# Mutations in a minibinder against a SnoaL-like domain-containing protein

The target is a SnoaL-like domain-containing protein.

Target sequence: MASTSPSAVLRQRIEATVKSFLATFEDGSIQNDASIINRDVTDDCKRYILPAPLRQAFGLPDDFFFDNAKFEEAFAKDIGVLKFRNNILSDLVIDTEARRAAITAIAEVHEKTGEVYLSESAWFLYFNEDGSKVEKVTEFCDKDAIVRMAQASA

Starting binder sequence: RRASFLALRKEAMMLRAYLSSDDTSPEARRRVVANARERVRELREEFGDDNPFLDEIEELLDEQ

Structure prediction before any mutation:
């Protein structure tokens, strides 16, 4: 191993953590174990969801977030009726000074009926000091992805 | 249309997490439940009355 700067070491750790974190959806689905969703996050991790109209639809406050317990509960409900598969990652950007990463992910969501939806999101992740855990998440969801797919298939 | 299904699931996940939180005041809970019932009425106009996801949301609201 060539001499590696502290920044290069941190970048490698962050990249591994990003990939492990985003794999938790498929891994938890395959193993039918919702607790996997939290394997790569700190105990006090805060998960935010964008765009804002999603939380505004039911009048939730601007600072709404899932803690680990609530997100695990939500994921447990999801994997009871959906399967998450084939998550394709692209466009990873890492800022080691700020301990942040951004990445695009597109996953298949399979319904019991046999229907498959694409779930496309941009992820903004913030890491603890050594890059081993995620301490803040913002998932920017594609609110209208199914509308575009339906229009394209016409 | 199925075009709004994934968005509706996300909205419902957030709603359930908020209403199940001990930090949510009774006043905030009442306001959110009222807003959510109005939203469900609007969604039934768009997707029709026979929608299992909307039924699940109303069950959640009725528990509050």
């Amino acid at each position: 191993m060539a001499s590696t700067s502290p920044s290069a070491v941190l970048r490698q750790r962050i990249e591994a953590t990003v990939k492990s974190f985003l794999a938790t959806f498929e891994d938890g689905s395959i193993q039918n174990d919702a607790s996997i969703i939290n394997r790569d996050v700190t105990d006090d991790c805060k998960r935010y969801i964008l765009p804002a109209p999603l939380r505004q639809a039911f009048g939730l406050p601007d600072d709404f977030f899932f803690d680990n317990a609530k997100f695990e509960e939500a994921f447990a409900k999801d994997i009871g009726v959906l399967k998450f598969r084939n998550n394709i990652l692209s466009d990873l950007v890492i800022d080691t000074e700020a301990r942040r990463a951004a990445i695009t992910a597109i996953a298949e969501v399979h319904e019991k009926t046999g229907e498959v939806y694409l779930s496309e999101s941009a992820w903004f992740l913030y890491f603890n000091e050594d890059g081993s855990k995620v301490e803040k998440v913002t998932e920017f969801c594609d609110k209208d992805a199914i509308v575009r797919m339906a229009q394209a298939s016409a | 249309r199925r075009a709004s299904f994934l968005a509706l699931r996300k909205e419902a996940m957030m709603l359930r997490a908020y209403l199940s939180s001990d930090d949510t005041s009774p006043e905030a809970r009442r306001r959110v439940v009222a807003n959510a019932r109005e939203r469900v009425r609007e969604l039934r106009e768009e997707f029709g009355d026979d929608n299992p996801f909307l039924d699940e949301i109303e069950e959640l609201l009725d528990e509050q």

All structures and effects on binding are a model's predictions, presumably reasonable but not measured.

## Round 1: A36S

A36S, in binder helix 2, is expected to hurt greatly, so the starting design remains the running best. The alanine rests against target F58, whereas the serine variant cannot be placed reliably on the target. A hydroxyl may be poorly accommodated beside that ring in this particular design.

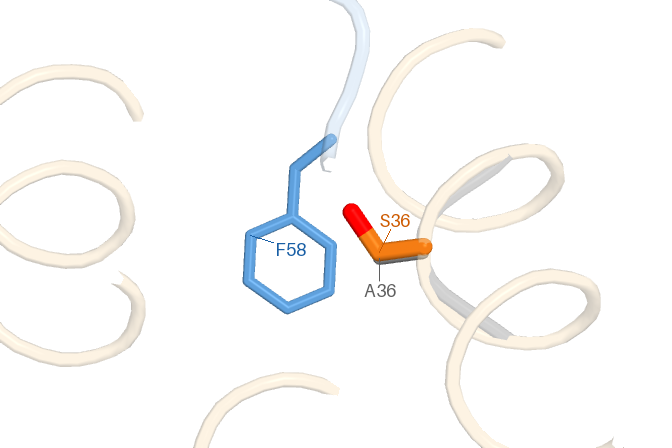
A36S overlaid on the earlier pose near target F58, with the old side chain gray, the new orange and the target blue. Each close-up shows one of several predicted models, with close polar atoms joined by dashes; the text follows the consensus of the predictions, so the two can differ.

## Round 2: N35K

N35K is expected to help and is kept. In helix 2, the asparagine only grazes target F58 and G59, while lysine lies against both, probably thanks to its longer hydrocarbon stem. Binder L6 also gains contact with target V109.

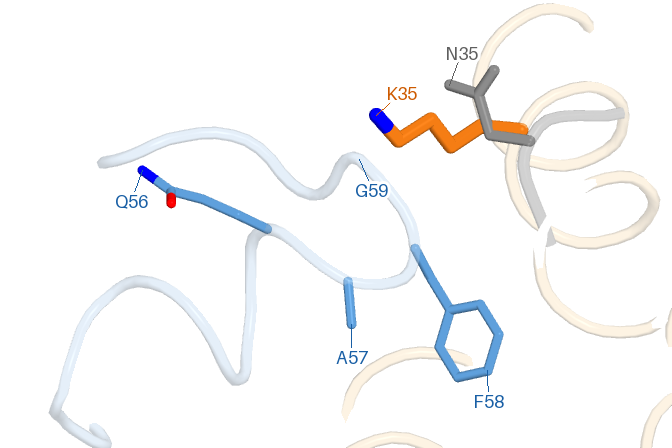
N35K beside target Q56, A57, F58 and G59.

## Round 3: R1Y, S4Y, R39I, F47V

Together, R1Y, S4Y, R39I and F47V are expected to hurt badly and are dropped. No dependable pose emerges. Of the replaced residues, only binder R39 makes substantial contact, with target A57 and F58, but its effect cannot be separated from the others.

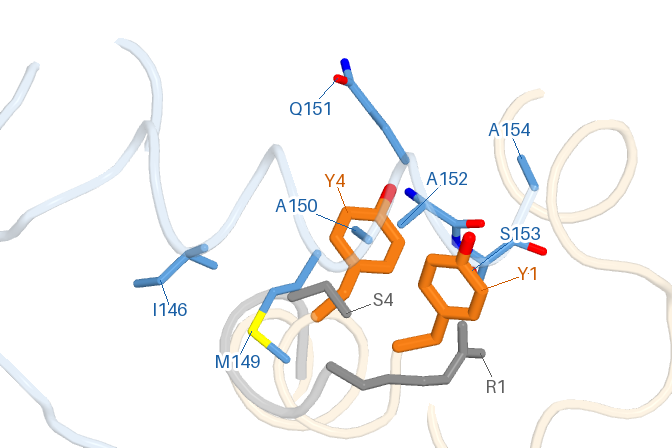
S4Y and R1Y overlaid on the earlier pose near target I146 and M149 through A154.

## Round 4: E11A

E11A, in helix 1, is expected to help and joins the running best. The glutamate lies against target L54, A57 and F58; alanine touches only F58. Removing a charge from this nonpolar patch plausibly outweighs the lost packing. Binder R9 also gains packing against target D78 and F84, while binder A36 eases away from target F58.

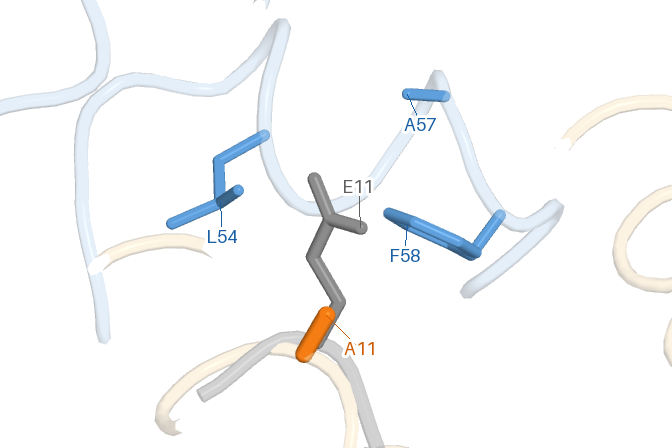
E11A beside target L54, A57 and F58.

## Round 5: F5W, R9G

The helix 1 pair F5W and R9G is expected to hurt and is discarded. Binder F5 touches target L82, E111 and Y117, of which tryptophan keeps only E111. Glycine gives up the arginine's salt bridge to target D78 and its contact with F84. Either loss could be responsible.

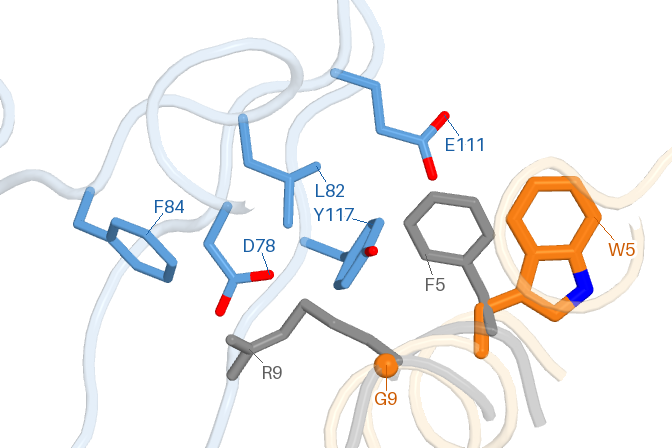
F5W and R9G with target D78, L82, F84, E111 and Y117.

## Round 6: M13S, R39T

M13S with R39T is expected to help, and both carry forward. In helix 1, serine keeps the methionine's contact with target F66 but loses F71 and A74. In helix 2, threonine preserves the arginine's packing against target A57 and F58 and its hydrogen bond to the A57 backbone. These contacts do not explain the gain.

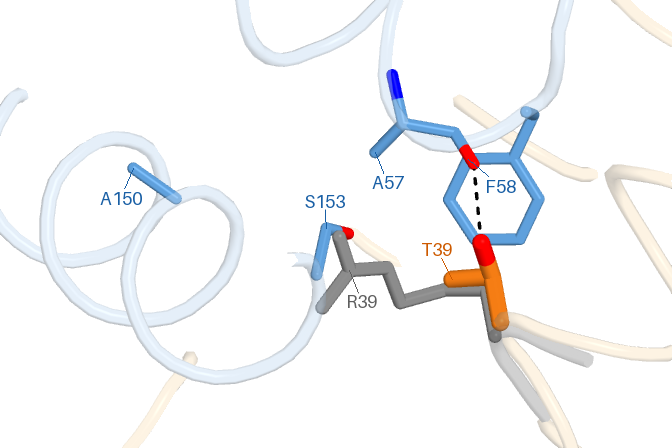
R39T with target A57, F58, A150 and S153.

## Round 7: A3D, A11G, L15V, R16N

Combining A3D, A11G, L15V and R16N is expected to hurt, so the running best stands. Binder position 3 is peripheral. Along helix 1, glycine nearly loses target F58, valine loses target L60, and asparagine retreats from target K77. Thinner packing and glycine's flexibility may outweigh any relief from moving a positive charge away from K77.

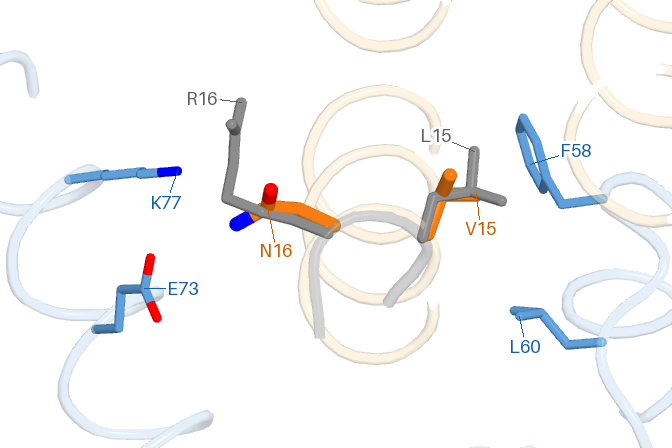
L15V and R16N with target F58, L60, E73 and K77.

## Round 8: L8A, R16P, L43P, I57S

L8A, R16P, L43P and I57S are expected to hurt severely as a set and are rejected. The binder shifts, its position 57 loses target F58, and positions 8 and 43 lose their faint contacts. Position 16 now only brushes target K77. Prolines inside helices 1 and 2 may distort the fold.

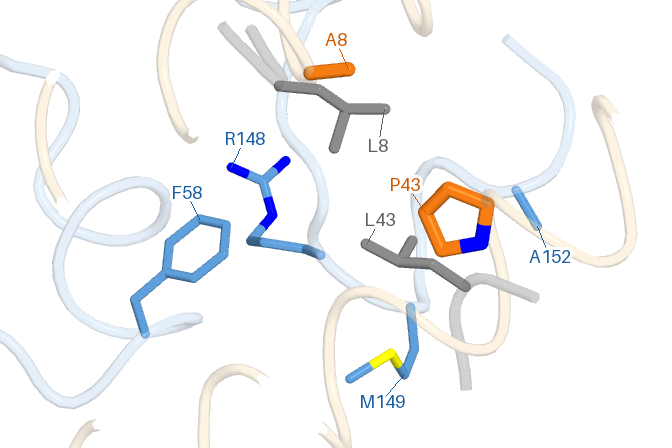
L43P and L8A with target F58, R148, M149 and A152.

## Round 9: R1S, L6P, P26G, A36S

R1S, L6P, P26G and A36S together are expected to help, giving a new running best. Binder positions 1 and 26 stay off the target. Proline, near the start of helix 1 where it is more easily tolerated, keeps target S119 and trades V109 for Y117. Binder R2 gains a salt bridge to target E111.

Binder S36 now hydrogen-bonds to the backbone of target F58, which the alanine only skims. The contrast with round 1 suggests that this mutation's effect depends on the surrounding sequence.

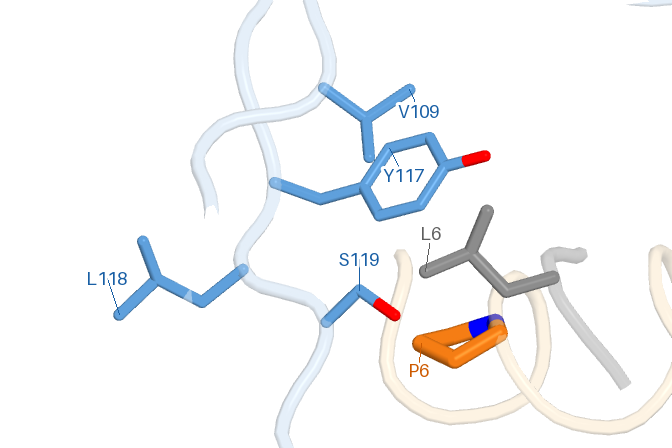
L6P with target V109, Y117, L118 and S119.

## Round 10: Y18R, S21Q, V32M, T39D

The set Y18R, S21Q, V32M and T39D is expected to hurt greatly and is not kept. The binder adopts a different pose. Its Y18 ring, packed against target L60, P61 and F64, gives way to an arginine near the like-charged target K143. The aspartate pairs with target R55, and the hydrogen bond to target A57 disappears.

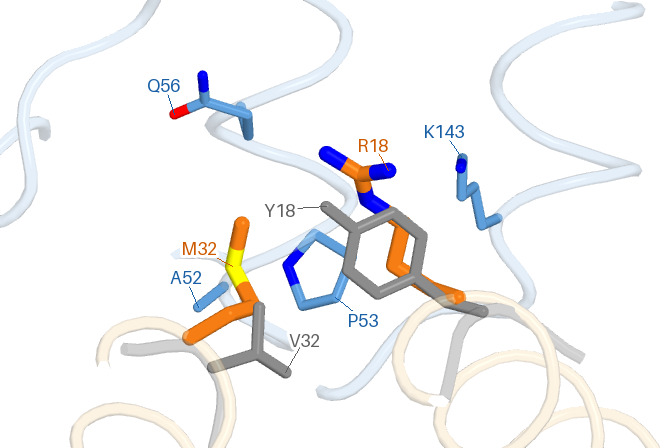
Y18R and V32M near target A52, P53, Q56 and K143, with the old binder overlaid on the new pose.

## Round 11: S36Y

S36Y is expected to hurt badly, so serine stays. The serine bonds to the backbone of target F58, whereas tyrosine leaves the binder without a reliable pose. The ring is probably too large for this close approach.

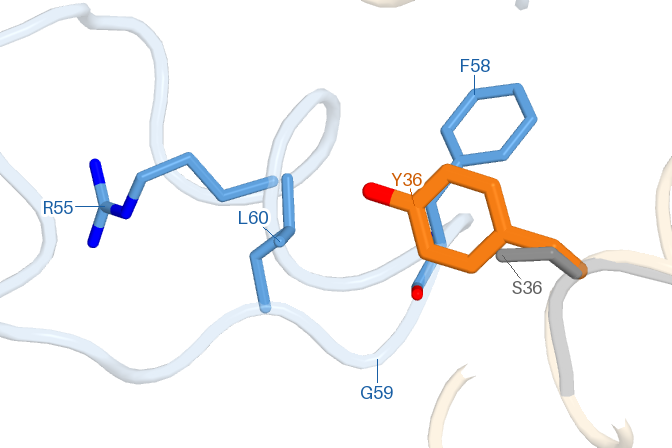
S36Y overlaid on the earlier pose near target R55, F58, G59 and L60.

## Round 12: F5K, K35R

Little change is expected from F5K with K35R, and neither is adopted. Arginine keeps the contacts of binder K35 with target A57, F58 and G59. Binder K5 forms salt bridges to target E111 and E115, but binder R2 loses its bridge to E111, suggesting an even trade.

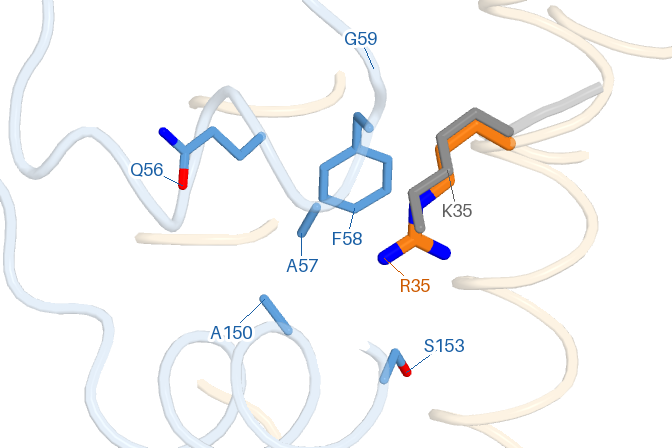
K35R with target Q56 through G59, A150 and S153.

## Round 13: R9Y, L43K

Pairing R9Y with L43K is expected to hurt severely; both are dropped. Tyrosine cannot replace the salt bridge to target D78, and lysine in helix 2 loses the leucine's nonpolar contact with target M149. The pose shifts, and binder R2 loses its bridge to target E111.

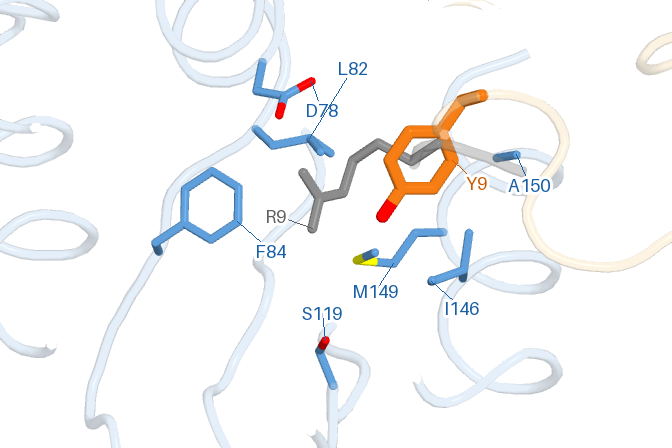
R9Y with nearby target residues, including D78, L82, F84 and M149.

## Round 14: V32F

V32F, in helix 2, is expected to hurt greatly and is rejected. Valine lightly touches target F58, G59 and L60, and with phenylalanine no trustworthy pose is found. Light contact apparently does not mean there is room for a ring.

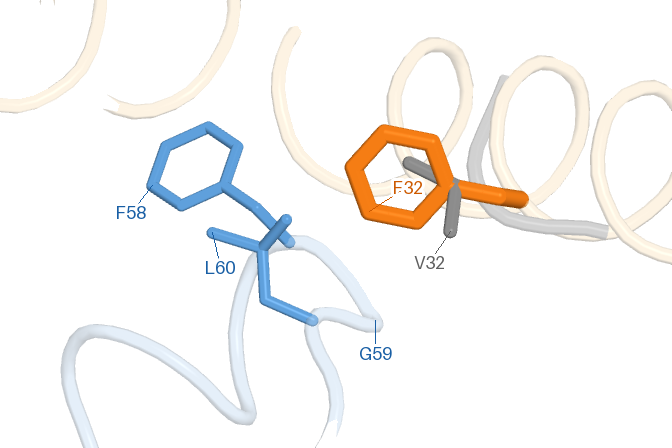
V32F overlaid on the earlier pose near target F58, G59 and L60.

## Round 15: R2Q, F5M, F47Y, I57S

R2Q, F5M, F47Y and I57S are jointly expected to hurt and are set aside. Glutamine replaces salt bridges to target E111 and E115 with a hydrogen bond to E115. Methionine keeps target Y117 but loses E111, tyrosine loses target M149, and serine loses target F58. No single loss can be blamed.

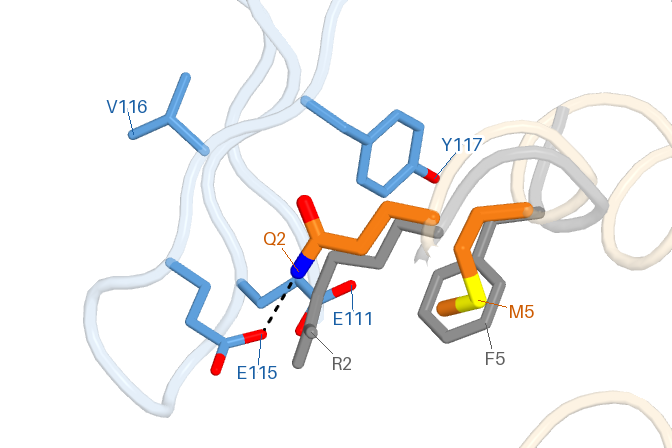
R2Q and F5M with target E111, E115, V116 and Y117.

## Round 16: A7L, R9L, A17F, K35H

The combination of A7L, R9L, A17F and K35H is expected to hurt badly and is discarded. In a shifted pose, binder L7 reaches target C141, D142 and A145, F17 adds target D67, and H35 bonds to the target backbone. These additions apparently cannot offset the losses, which include the salt bridge from binder position 9 to target D78.

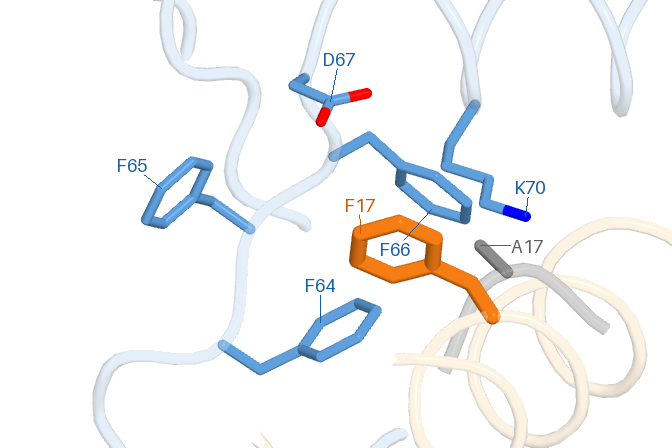
A17F with target F64, F65, F66, D67 and K70.

## Round 17: R9F

On its own, R9F is expected to hurt, so arginine remains. Phenylalanine lies against target D78 and L82 but gives up the salt bridge to D78 and the contact with F84. This fits the glycine, tyrosine and leucine variants and suggests that the site favors a positive charge.

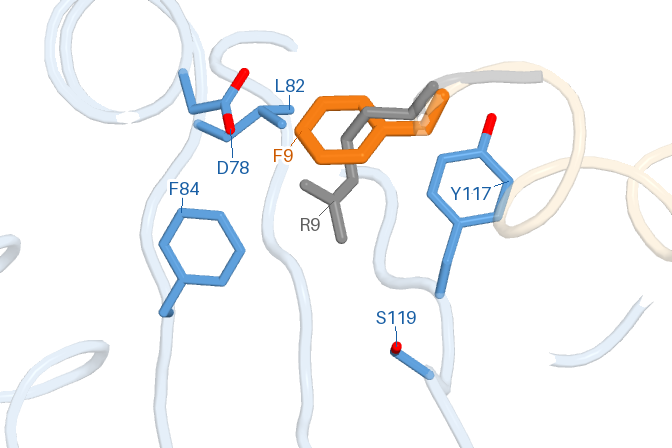
R9F with target D78, L82, F84, Y117 and S119.

## Round 18: K10R, A17M

K10R and A17M, both in helix 1, are expected to hurt greatly together and are not kept. Arginine retains the salt bridge to target E139 while trading I49 for F71. Methionine keeps the alanine's target neighbors, F64, F66 and K70, but binder S20 loses its hydrogen bond to K70. Crowding is possible, though these modest changes hardly explain so large an effect.

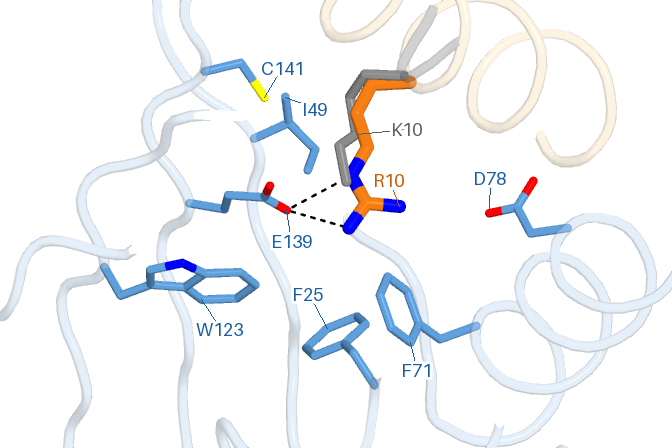
K10R with nearby target residues, including I49, F71, E139 and C141.

## Round 19: F5K

F5K alone is expected to make little difference, and the running best stands. Lysine preserves the phenylalanine's packing against target E111 and Y117 and adds salt bridges to E111 and E115. As in round 12, binder R2 loses contacts there, so the two positive side chains may compete for one acidic patch.

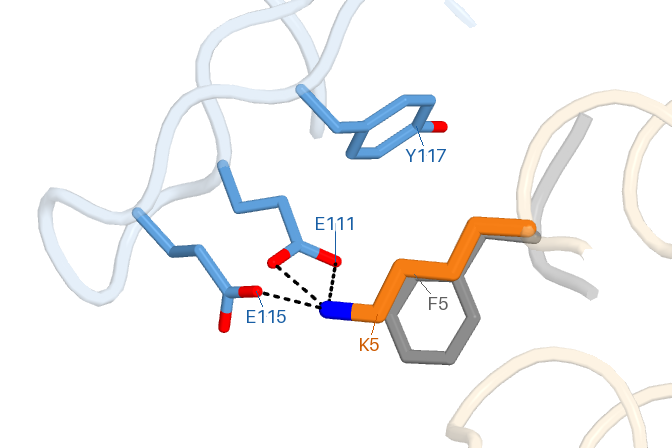
F5K with target E111, E115 and Y117.

## The final design: R1S, L6P, E11A, M13S, P26G, N35K, A36S, R39T

The best design overall comes from round 9. Its interface is confidently modelled, and it is predicted to bind far better than the start.

Final sequence: SRASFPALRKAASMLRAYLSSDDTSGEARRRVVAKSRETVRELREEFGDDNPFLDEIEELLDEQ

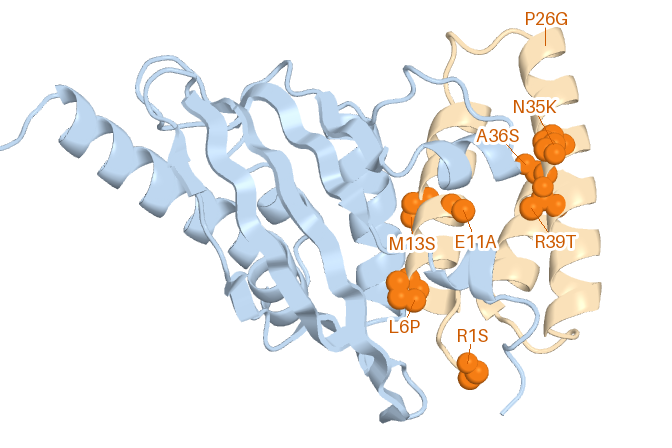
The final complex, with the target pale blue, the binder pale orange and mutated side chains as orange spheres.

## What this target wants from a binder

The predictions favor nonpolar cover for the target surface around F58, L60, F64 and F66. Binder A11, M14, L15, A17 and Y18 in helix 1 supply it, joined by I57 in helix 3. Alanine is preferred to glutamate at position 11; the others are supported only by contacts or combined mutations.

Positive side chains are favored opposite the target's acids: binder R9 at target D78, K10 at target E139, and R2 at target E111 and E115. The case for R9 is the clearest, and an extra positive charge at binder position 5 adds no expected benefit.

In binder helix 2, the predictions favor lysine or arginine at position 35. The best design also has small polar residues at 36 and 39 that bond to the target backbone, and nonpolar ones at 43 and 47 against target M149. The predictions argue against aromatic rings at binder positions 32 and 36, a neutral residue at 9 and, less certainly, bulk at 17 or prolines in mid-helix.